# Side-chain replacements in a nanobody directed at a bacterial LysR regulator

A surface rich in arginine and glutamate poses a chemical dilemma. Its side chains end in charges that are costly to strip of water, yet their stems are hydrocarbon, so a binder may either pair with the tips or lie against the stems. The target, a bacterial LysR family transcriptional regulator, presents such a surface, largely on helices. All structures and effects described here are predicted, and none rests on a binding measurement.

Target sequence: MARPPVTMADASQHLRPQIRILFGSATTLGPGKARVLETIAETGSISATARELGMSYRRCWMLVDSLNRCFCEPVITTATGGANGGGAALTGFGREIIRRYRDIEVKAAHSVRSDIDALCALMTAPED

Starting nanobody: EVQLVESGGGLVQAGGSLRLSCVASGITIRRSSMAWYRQPPGNERDWVATITGGLTFYADSVKGRFTVSRDNAKNTLYLQMNSLEPEDTATYYCWDGYYYIWGQGTLVTVSS

A model of the two together, with the target as the first chain:
Amino acid sequence: MARPPVTMADASQHLRPQIRILFGSATTLGPGKARVLETIAETGSISATARELGMSYRRCWMLVDSLNRCFCEPVITTATGGANGGGAALTGFGREIIRRYRDIEVKAAHSVRSDIDALCALMTAPED
Amino acid sequence: EVQLVESGGGLVQAGGSLRLSCVASGITIRRSSMAWYRQPPGNERDWVATITGGLTFYADSVKGRFTVSRDNAKNTLYLQMNSLEPEDTATYYCWDGYYYIWGQGTLVTVSS
């Protein structure tokens, strides 16, 4: 064996599932898009959100547009001429989507904890 | 080491108040989605409150009585519990949604 197996304590610190919800081949909601929604709630601006998350304004705008088309109601409202290059805010529906997504993450991770631990015992630590 | 340590649980009379703390070590919680869950004796773990990106959410059973908050300087998540009822008796767990970890839990017992 080139590297020793990961211990259970080490695995709990390094190995974690990512929960992505797909429709067909497209990711409707996942960790990245949830982070965008949450950051918009905090900053009130697509421009400020893009800066905080280290992405271009265009990419952030495209993620917002994608999110608003994924659901039966808009999750984000936008307005031109805001203090930070056009205001943005979560709708009440958007807040509920975040709540549901984070609850799904907790339930999924909790339900598979022992399976994750068993898998981690067969892995090696990632290299730097 | 990354870990979450809850404290502040105990025995309290109905109508009373408690403040739970969850101190994180080995990580910063500033950007984490964090939550409180509770497990009543002999029951499943139920959602109580979530704080994420400046947003707060509450289960219907605790709205208006409980407040979740965090202090980034102290790297600590709080749950202020007011107007406690016997039905609030449970072990309360802290959750960090970036590292997908639980704390050890702190027991709250509300007597009538």

Residues are numbered sequentially along each chain, not by an antibody scheme. Each design is made from, and compared with, the best design so far, called the template.

## S to E at position 33, F to W at position 57

The binder's S33, in CDR1, rests against target R102, while its F57, in CDR2, lies on target R95 and R99. Put simply, replacing both is predicted to make the binder stick far less tightly, and the template stays. No reliable pose emerges, so the loss cannot be traced to either the new charge or the larger ring.

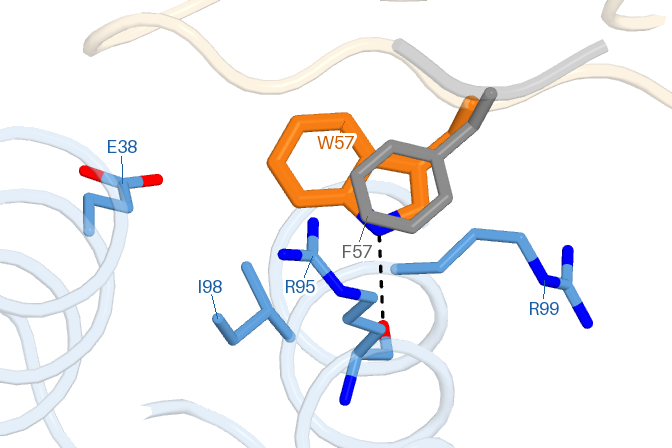
F to W at position 57 near target R95, I98 and R99, with the old side chain gray, the new one orange and target residues blue. Dashes in these pictures mark polar contacts in a single prediction; the description keeps to bonds found in a majority of the models.

## G to T at position 53, F to W at position 57

The same ring replacement now accompanies one at the binder's G53, a CDR2 residue that grazes target E38, A41 and E42. This variant is expected to bind far worse and is dropped. It too lacks a dependable pose. Tryptophan at 57 is the common suspect, although neither design isolates it.

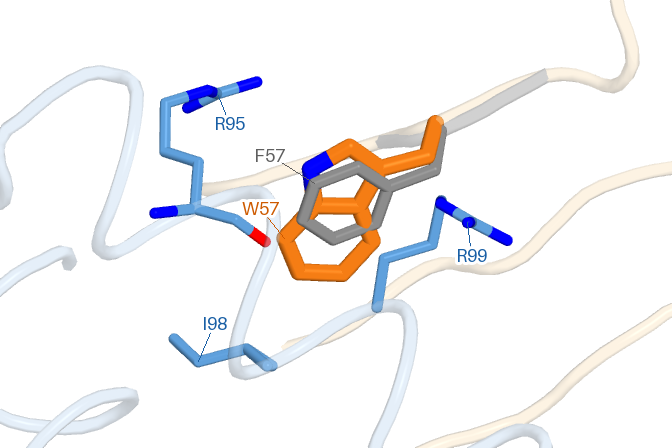
F to W at position 57, laid onto the template's pose, beside target R95, I98 and R99.

## Y to W at position 100

In CDR3, the binder's Y100 contacts target P17, E105 and A109, and hydrogen-bonds to E105 and, through backbone, to R113. Computed binding places the replacement about level with the template, which is retained. The indole reaches nonpolar target residues P17, I19, A108, A109 and I116, but both hydrogen bonds disappear, as do others from binder Y37 and Y98. Added packing plausibly just offsets these losses.

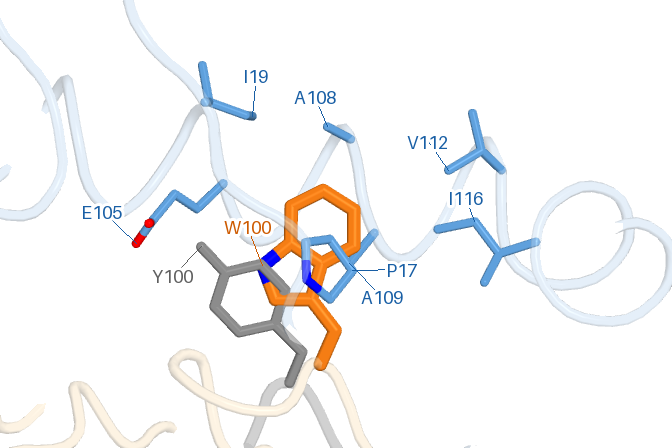
Y to W at position 100 among target P17, I19, A108, A109 and I116.

## I to Y at position 101

The binder's I101, also in CDR3, only brushes target S12. With tyrosine here, the binder is predicted to stick much as before, and the template is unchanged. The ring finds no lasting partner, which suggests that this position contributes little in the present pose.

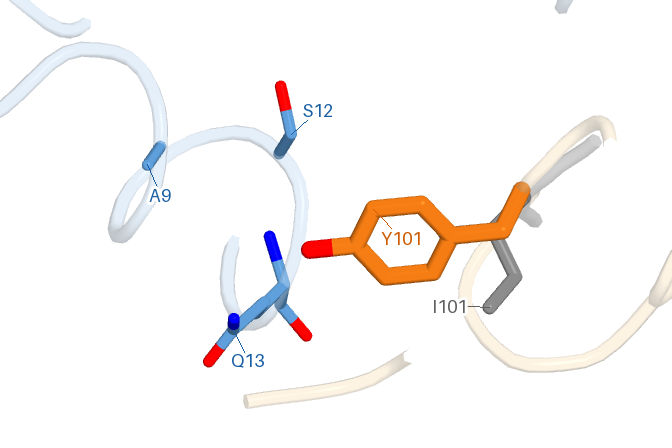
I to Y at position 101 near target A9, S12 and Q13.

## F to Y at position 57, Y to F at position 100

This design adds a hydroxyl to the binder ring lying on target R95 and R99, and removes one from the ring bonded to target E105. The variant is modelled as a weaker binder and is set aside. Binder Y57 gains a hydrogen bond to the backbone of target R95. However, binder F100 loses the bond to E105, and framework W102 loses its bond to target H110. The losses may outweigh the gain, though the two replacements cannot be separated.

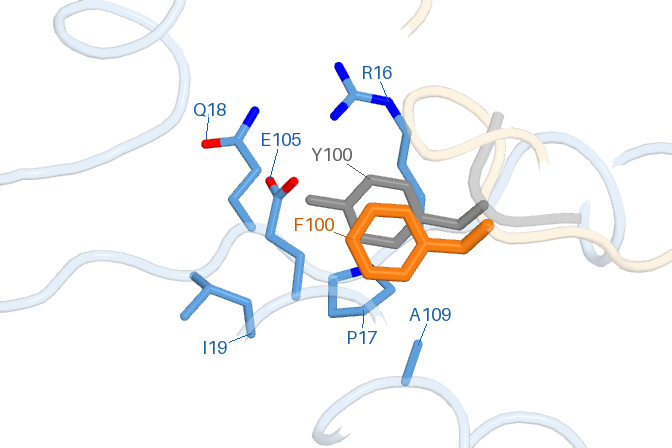
Y to F at position 100 beside target R16, P17, E105 and A109.

## S to W at position 33, Y to F at position 98

The binder's small S33 touches only target R102, and its Y98, in CDR3, makes a backbone hydrogen bond to target R16. Predicted binding puts the pair above the template, and this design becomes the new template.

Binder W33 spreads over target R102, E105 and V106, while F98 keeps the backbone bond and settles against target R35 and R102. The pose shifts: binder R30 gains a salt bridge to target E52 and G54 a backbone bond to target E38, while framework Y37 and W47 lose their contacts. Covering the stems of charged residues with aromatic rings probably helps, but the credit belongs to the pair.

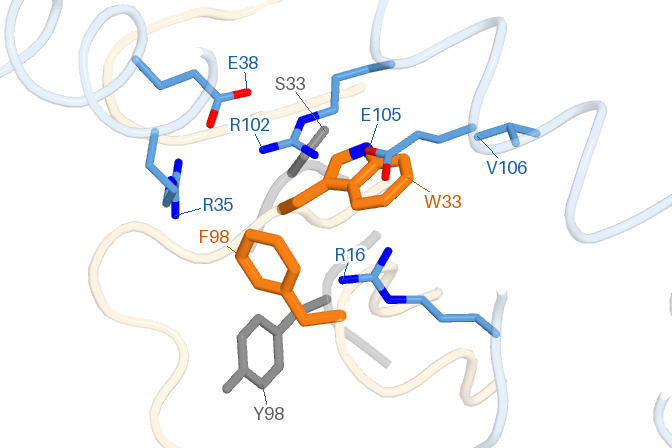
S to W at position 33 and Y to F at position 98 against target R16, R35, R102, E105 and V106.

## G to R at position 54

The binder's G54, in CDR2, now bonds backbone to backbone with target E38. In short, arginine here is expected to loosen binding, and glycine stays. Despite the nearby acids, the new side chain merely grazes target E42, and the backbone bond is gone. The pose moves, restoring framework contacts but breaking the salt bridge from binder R30 to target E52. Glycine may permit a close approach that arginine cannot.

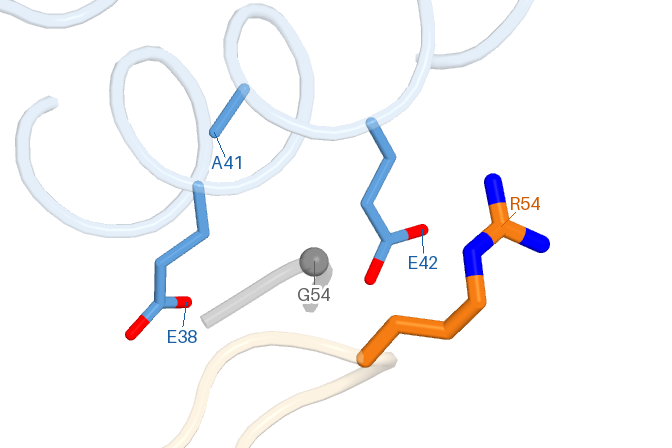
G to R at position 54 near target E38, A41 and E42.

## L to Q at position 55

The binder's L55, in CDR2, nestles among target A41, L90, R95 and I98. The glutamine variant is predicted to bind far worse and is discarded. No credible pose is found, but the likely cause is a polar amide entering a largely hydrophobic patch with few hydrogen-bond partners.

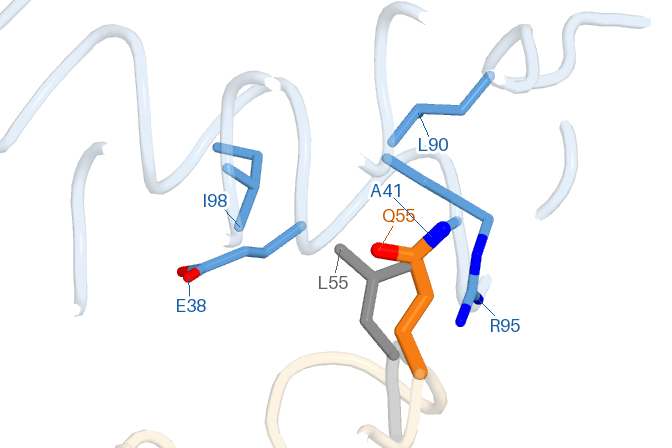
L to Q at position 55, laid onto the template's pose, among target A41, L90, R95 and I98.

## S to T at position 32, Y to T at position 100

The binder's S32, in CDR1, has no stable contact, whereas its Y100 now lies on target A109, H110 and R113 and hydrogen-bonds to H110. The computed result is about level with the template, so neither replacement is kept. Binder T32 remains unengaged, and T100 touches target P17 and A109. Contacts gained by binder V2 and Y37 may compensate for those lost by R30 and R31.

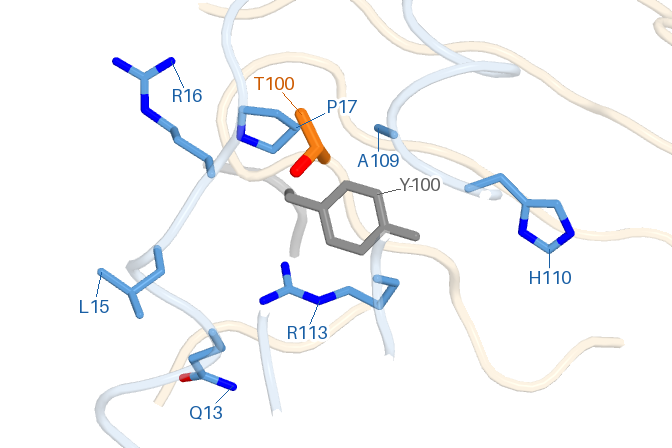
Y to T at position 100 near target P17, A109, H110 and R113.

## R to K at position 31, T to W at position 52

The binder's R31, in CDR1, forms salt bridges with target E42 and E52 and a backbone bond to target R35. Its T52, in CDR2, touches and hydrogen-bonds to target E38. Together, the replacements are predicted to weaken binding greatly, and the template stands. The pose becomes uncertain. Lysine preserves the charge, so a bulky indole in place of a small hydrogen-bonding residue is the likelier cause, though this is not tested alone.

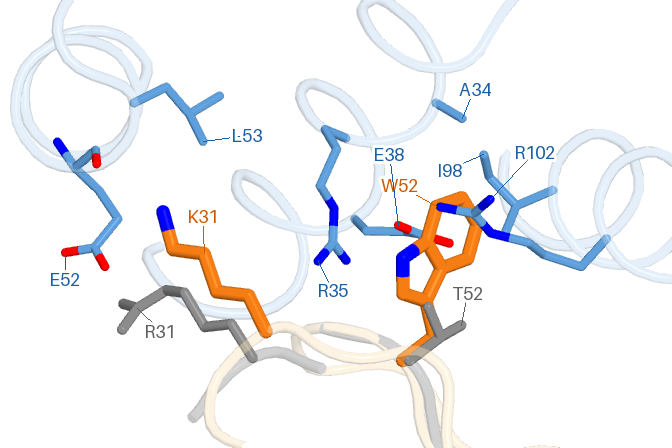
R to K at position 31 and T to W at position 52, laid onto the template's pose, near target R35, E38 and E52.

## Y to W at position 100, I to Y at position 101

These replacements return together on the current template, where binder Y100 lies along target A109, H110 and R113, and binder I101 touches target H14. The variant is expected to bind better and is adopted as the template.

Binder W100 makes a backbone hydrogen bond to target H14 and packs against H14, R16 and A109, while Y101 also rests on H14. Each replacement was roughly neutral alone on the starting design. The gain may therefore reflect their combination, the intervening shift in pose, or both.

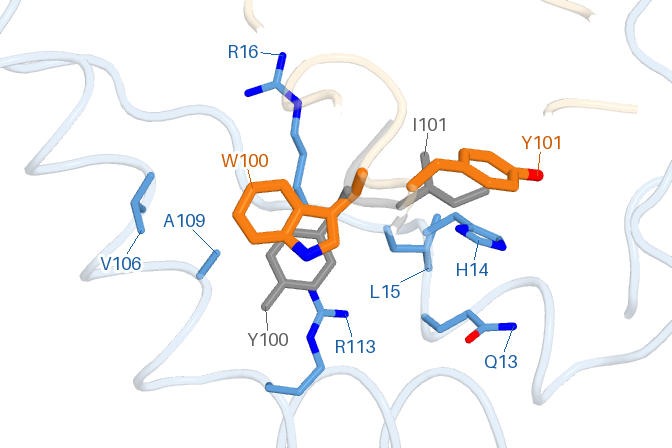
Y to W at position 100 and I to Y at position 101 beside target H14, R16 and A109.

## G to E at position 53, F to L at position 98

The binder's G53 lightly touches target R35, E38 and E42, while its F98 covers target R35 and R102 and bonds through backbone to R16. Modelled binding falls far below that of the template, which is kept. Binder E53 forms a salt bridge with target R35 but sits near the like charges of target E42 and E52. Binder L98 only skims target R16, and the pose shifts. Repulsion and lost aromatic packing could both contribute.

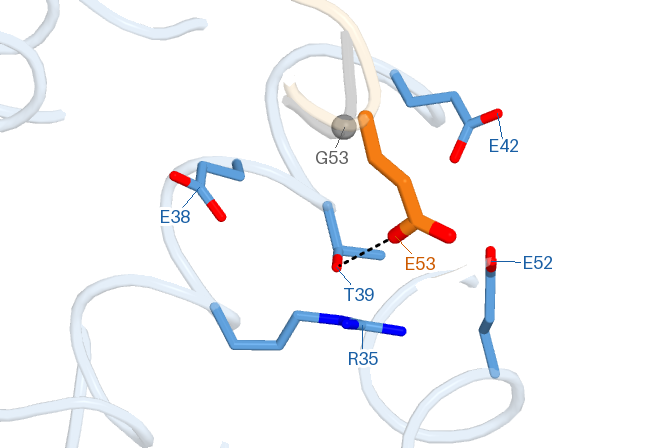
G to E at position 53 among target R35, E42 and E52.

## G to Y at position 97

The binder's G97, in CDR3, makes a backbone hydrogen bond to target R16. Put simply, tyrosine is predicted to make the binder stick far less tightly, so it is not carried forward. The ring contacts target R16, E105 and V106, but the backbone bond is lost. Binder F98 also leaves target R102, and binder R31 leaves target E42. The added bulk probably displaces a loop that already fits closely.

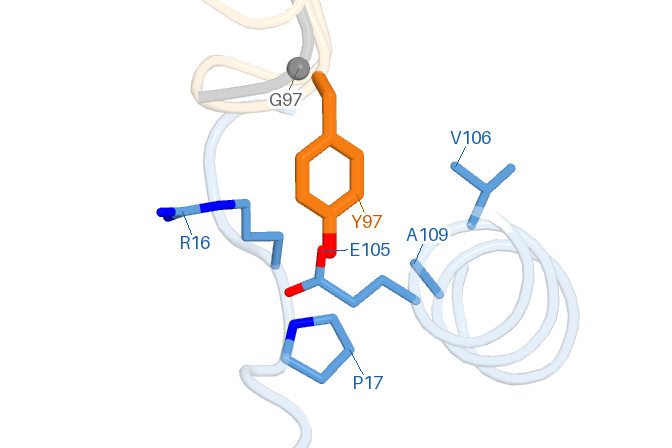
G to Y at position 97 beside target R16, E105 and V106.

## R to Y at position 31

This replacement removes the charge through which binder R31 pairs with target E42 and E52. The variant shows no clear predicted gain or loss, and the template remains. Tyrosine still lies against both glutamates and keeps the backbone bond to target R35. The salt bridges thus appear dispensable, perhaps because water competes well for these charges.

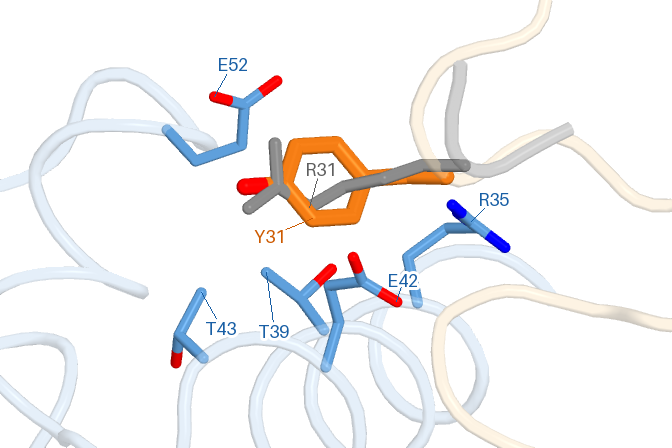
R to Y at position 31 near target R35, E42 and E52.

## F to R at position 57

The binder's F57 lies across target R95, I98 and R99. With arginine in its place, computed binding drops far below that of the template, and phenylalanine is retained. No trustworthy pose results. Presumably the replacement both forfeits the ring's packing and sets a positive charge between two others.

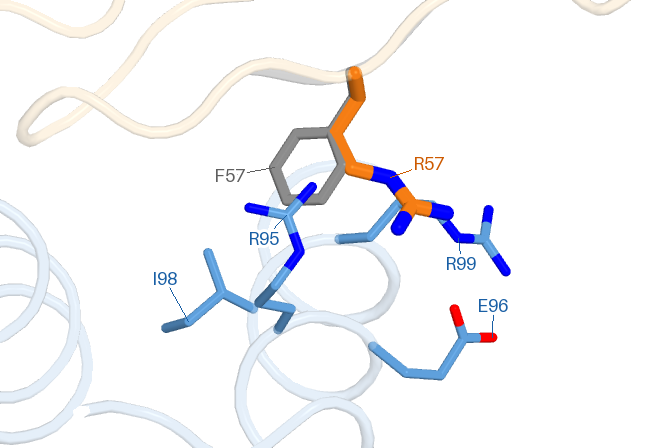
F to R at position 57, laid onto the template's pose, near target R95, I98 and R99.

## R to L at position 31

Here a compact hydrocarbon replaces binder R31, the salt-bridge partner of target E42 and E52. The binder is predicted to stick more tightly, and this design becomes the template. Leucine keeps the backbone bond to target R35 and packs against both glutamates. It may cover their stems at a lower desolvation cost than arginine, but tyrosine makes the same contacts without a gain, so contacts alone do not explain the improvement.

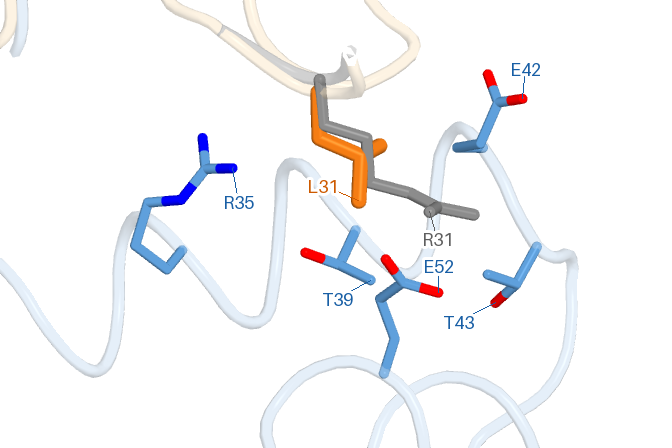
R to L at position 31 near target R35, E42 and E52.

## What the target asks of a binder

The best design overall carries R to L at position 31, S to W at 33, Y to F at 98, Y to W at 100 and I to Y at 101. It is predicted to bind far better than the starting nanobody, with a confidently modelled interface.

Final sequence: EVQLVESGGGLVQAGGSLRLSCVASGITIRLSWMAWYRQPPGNERDWVATITGGLTFYADSVKGRFTVSRDNAKNTLYLQMNSLEPEDTATYYCWDGFYWYWGQGTLVTVSS

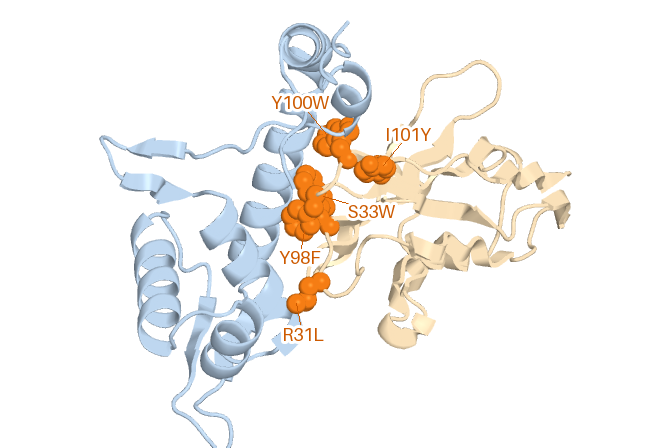
The final complex, with the target pale blue, the binder pale orange and side chains that differ from the start shown as orange spheres.

The predictions favor nonpolar and aromatic side chains laid across this charged surface. In CDR1, binder L31 covers target E42 and E52, and W33 covers target R102, E105 and V106. In CDR2, binder L55 suits the hydrophobic patch around target L90, and F57 the stems of target R95 and R99. In CDR3, binder F98 lies on target R35 and R102, while W100 and Y101 meet target H14. The support for positions 33 and 98, and for 100 and 101, comes from paired replacements.

Polar contacts complete the modelled interface: binder T52 bonds to target E38, binder R30 pairs with target E52, and backbone bonds reach target H14, R16, R35, E38 and R95. The predictions favor keeping glycine at binder positions 54 and 97, and less certainly at 53. They argue against a polar side chain at 55, a positive charge at 57, and probably tryptophan at 52 or 57. A nearby opposite charge is not, by itself, a reason to expect tighter binding.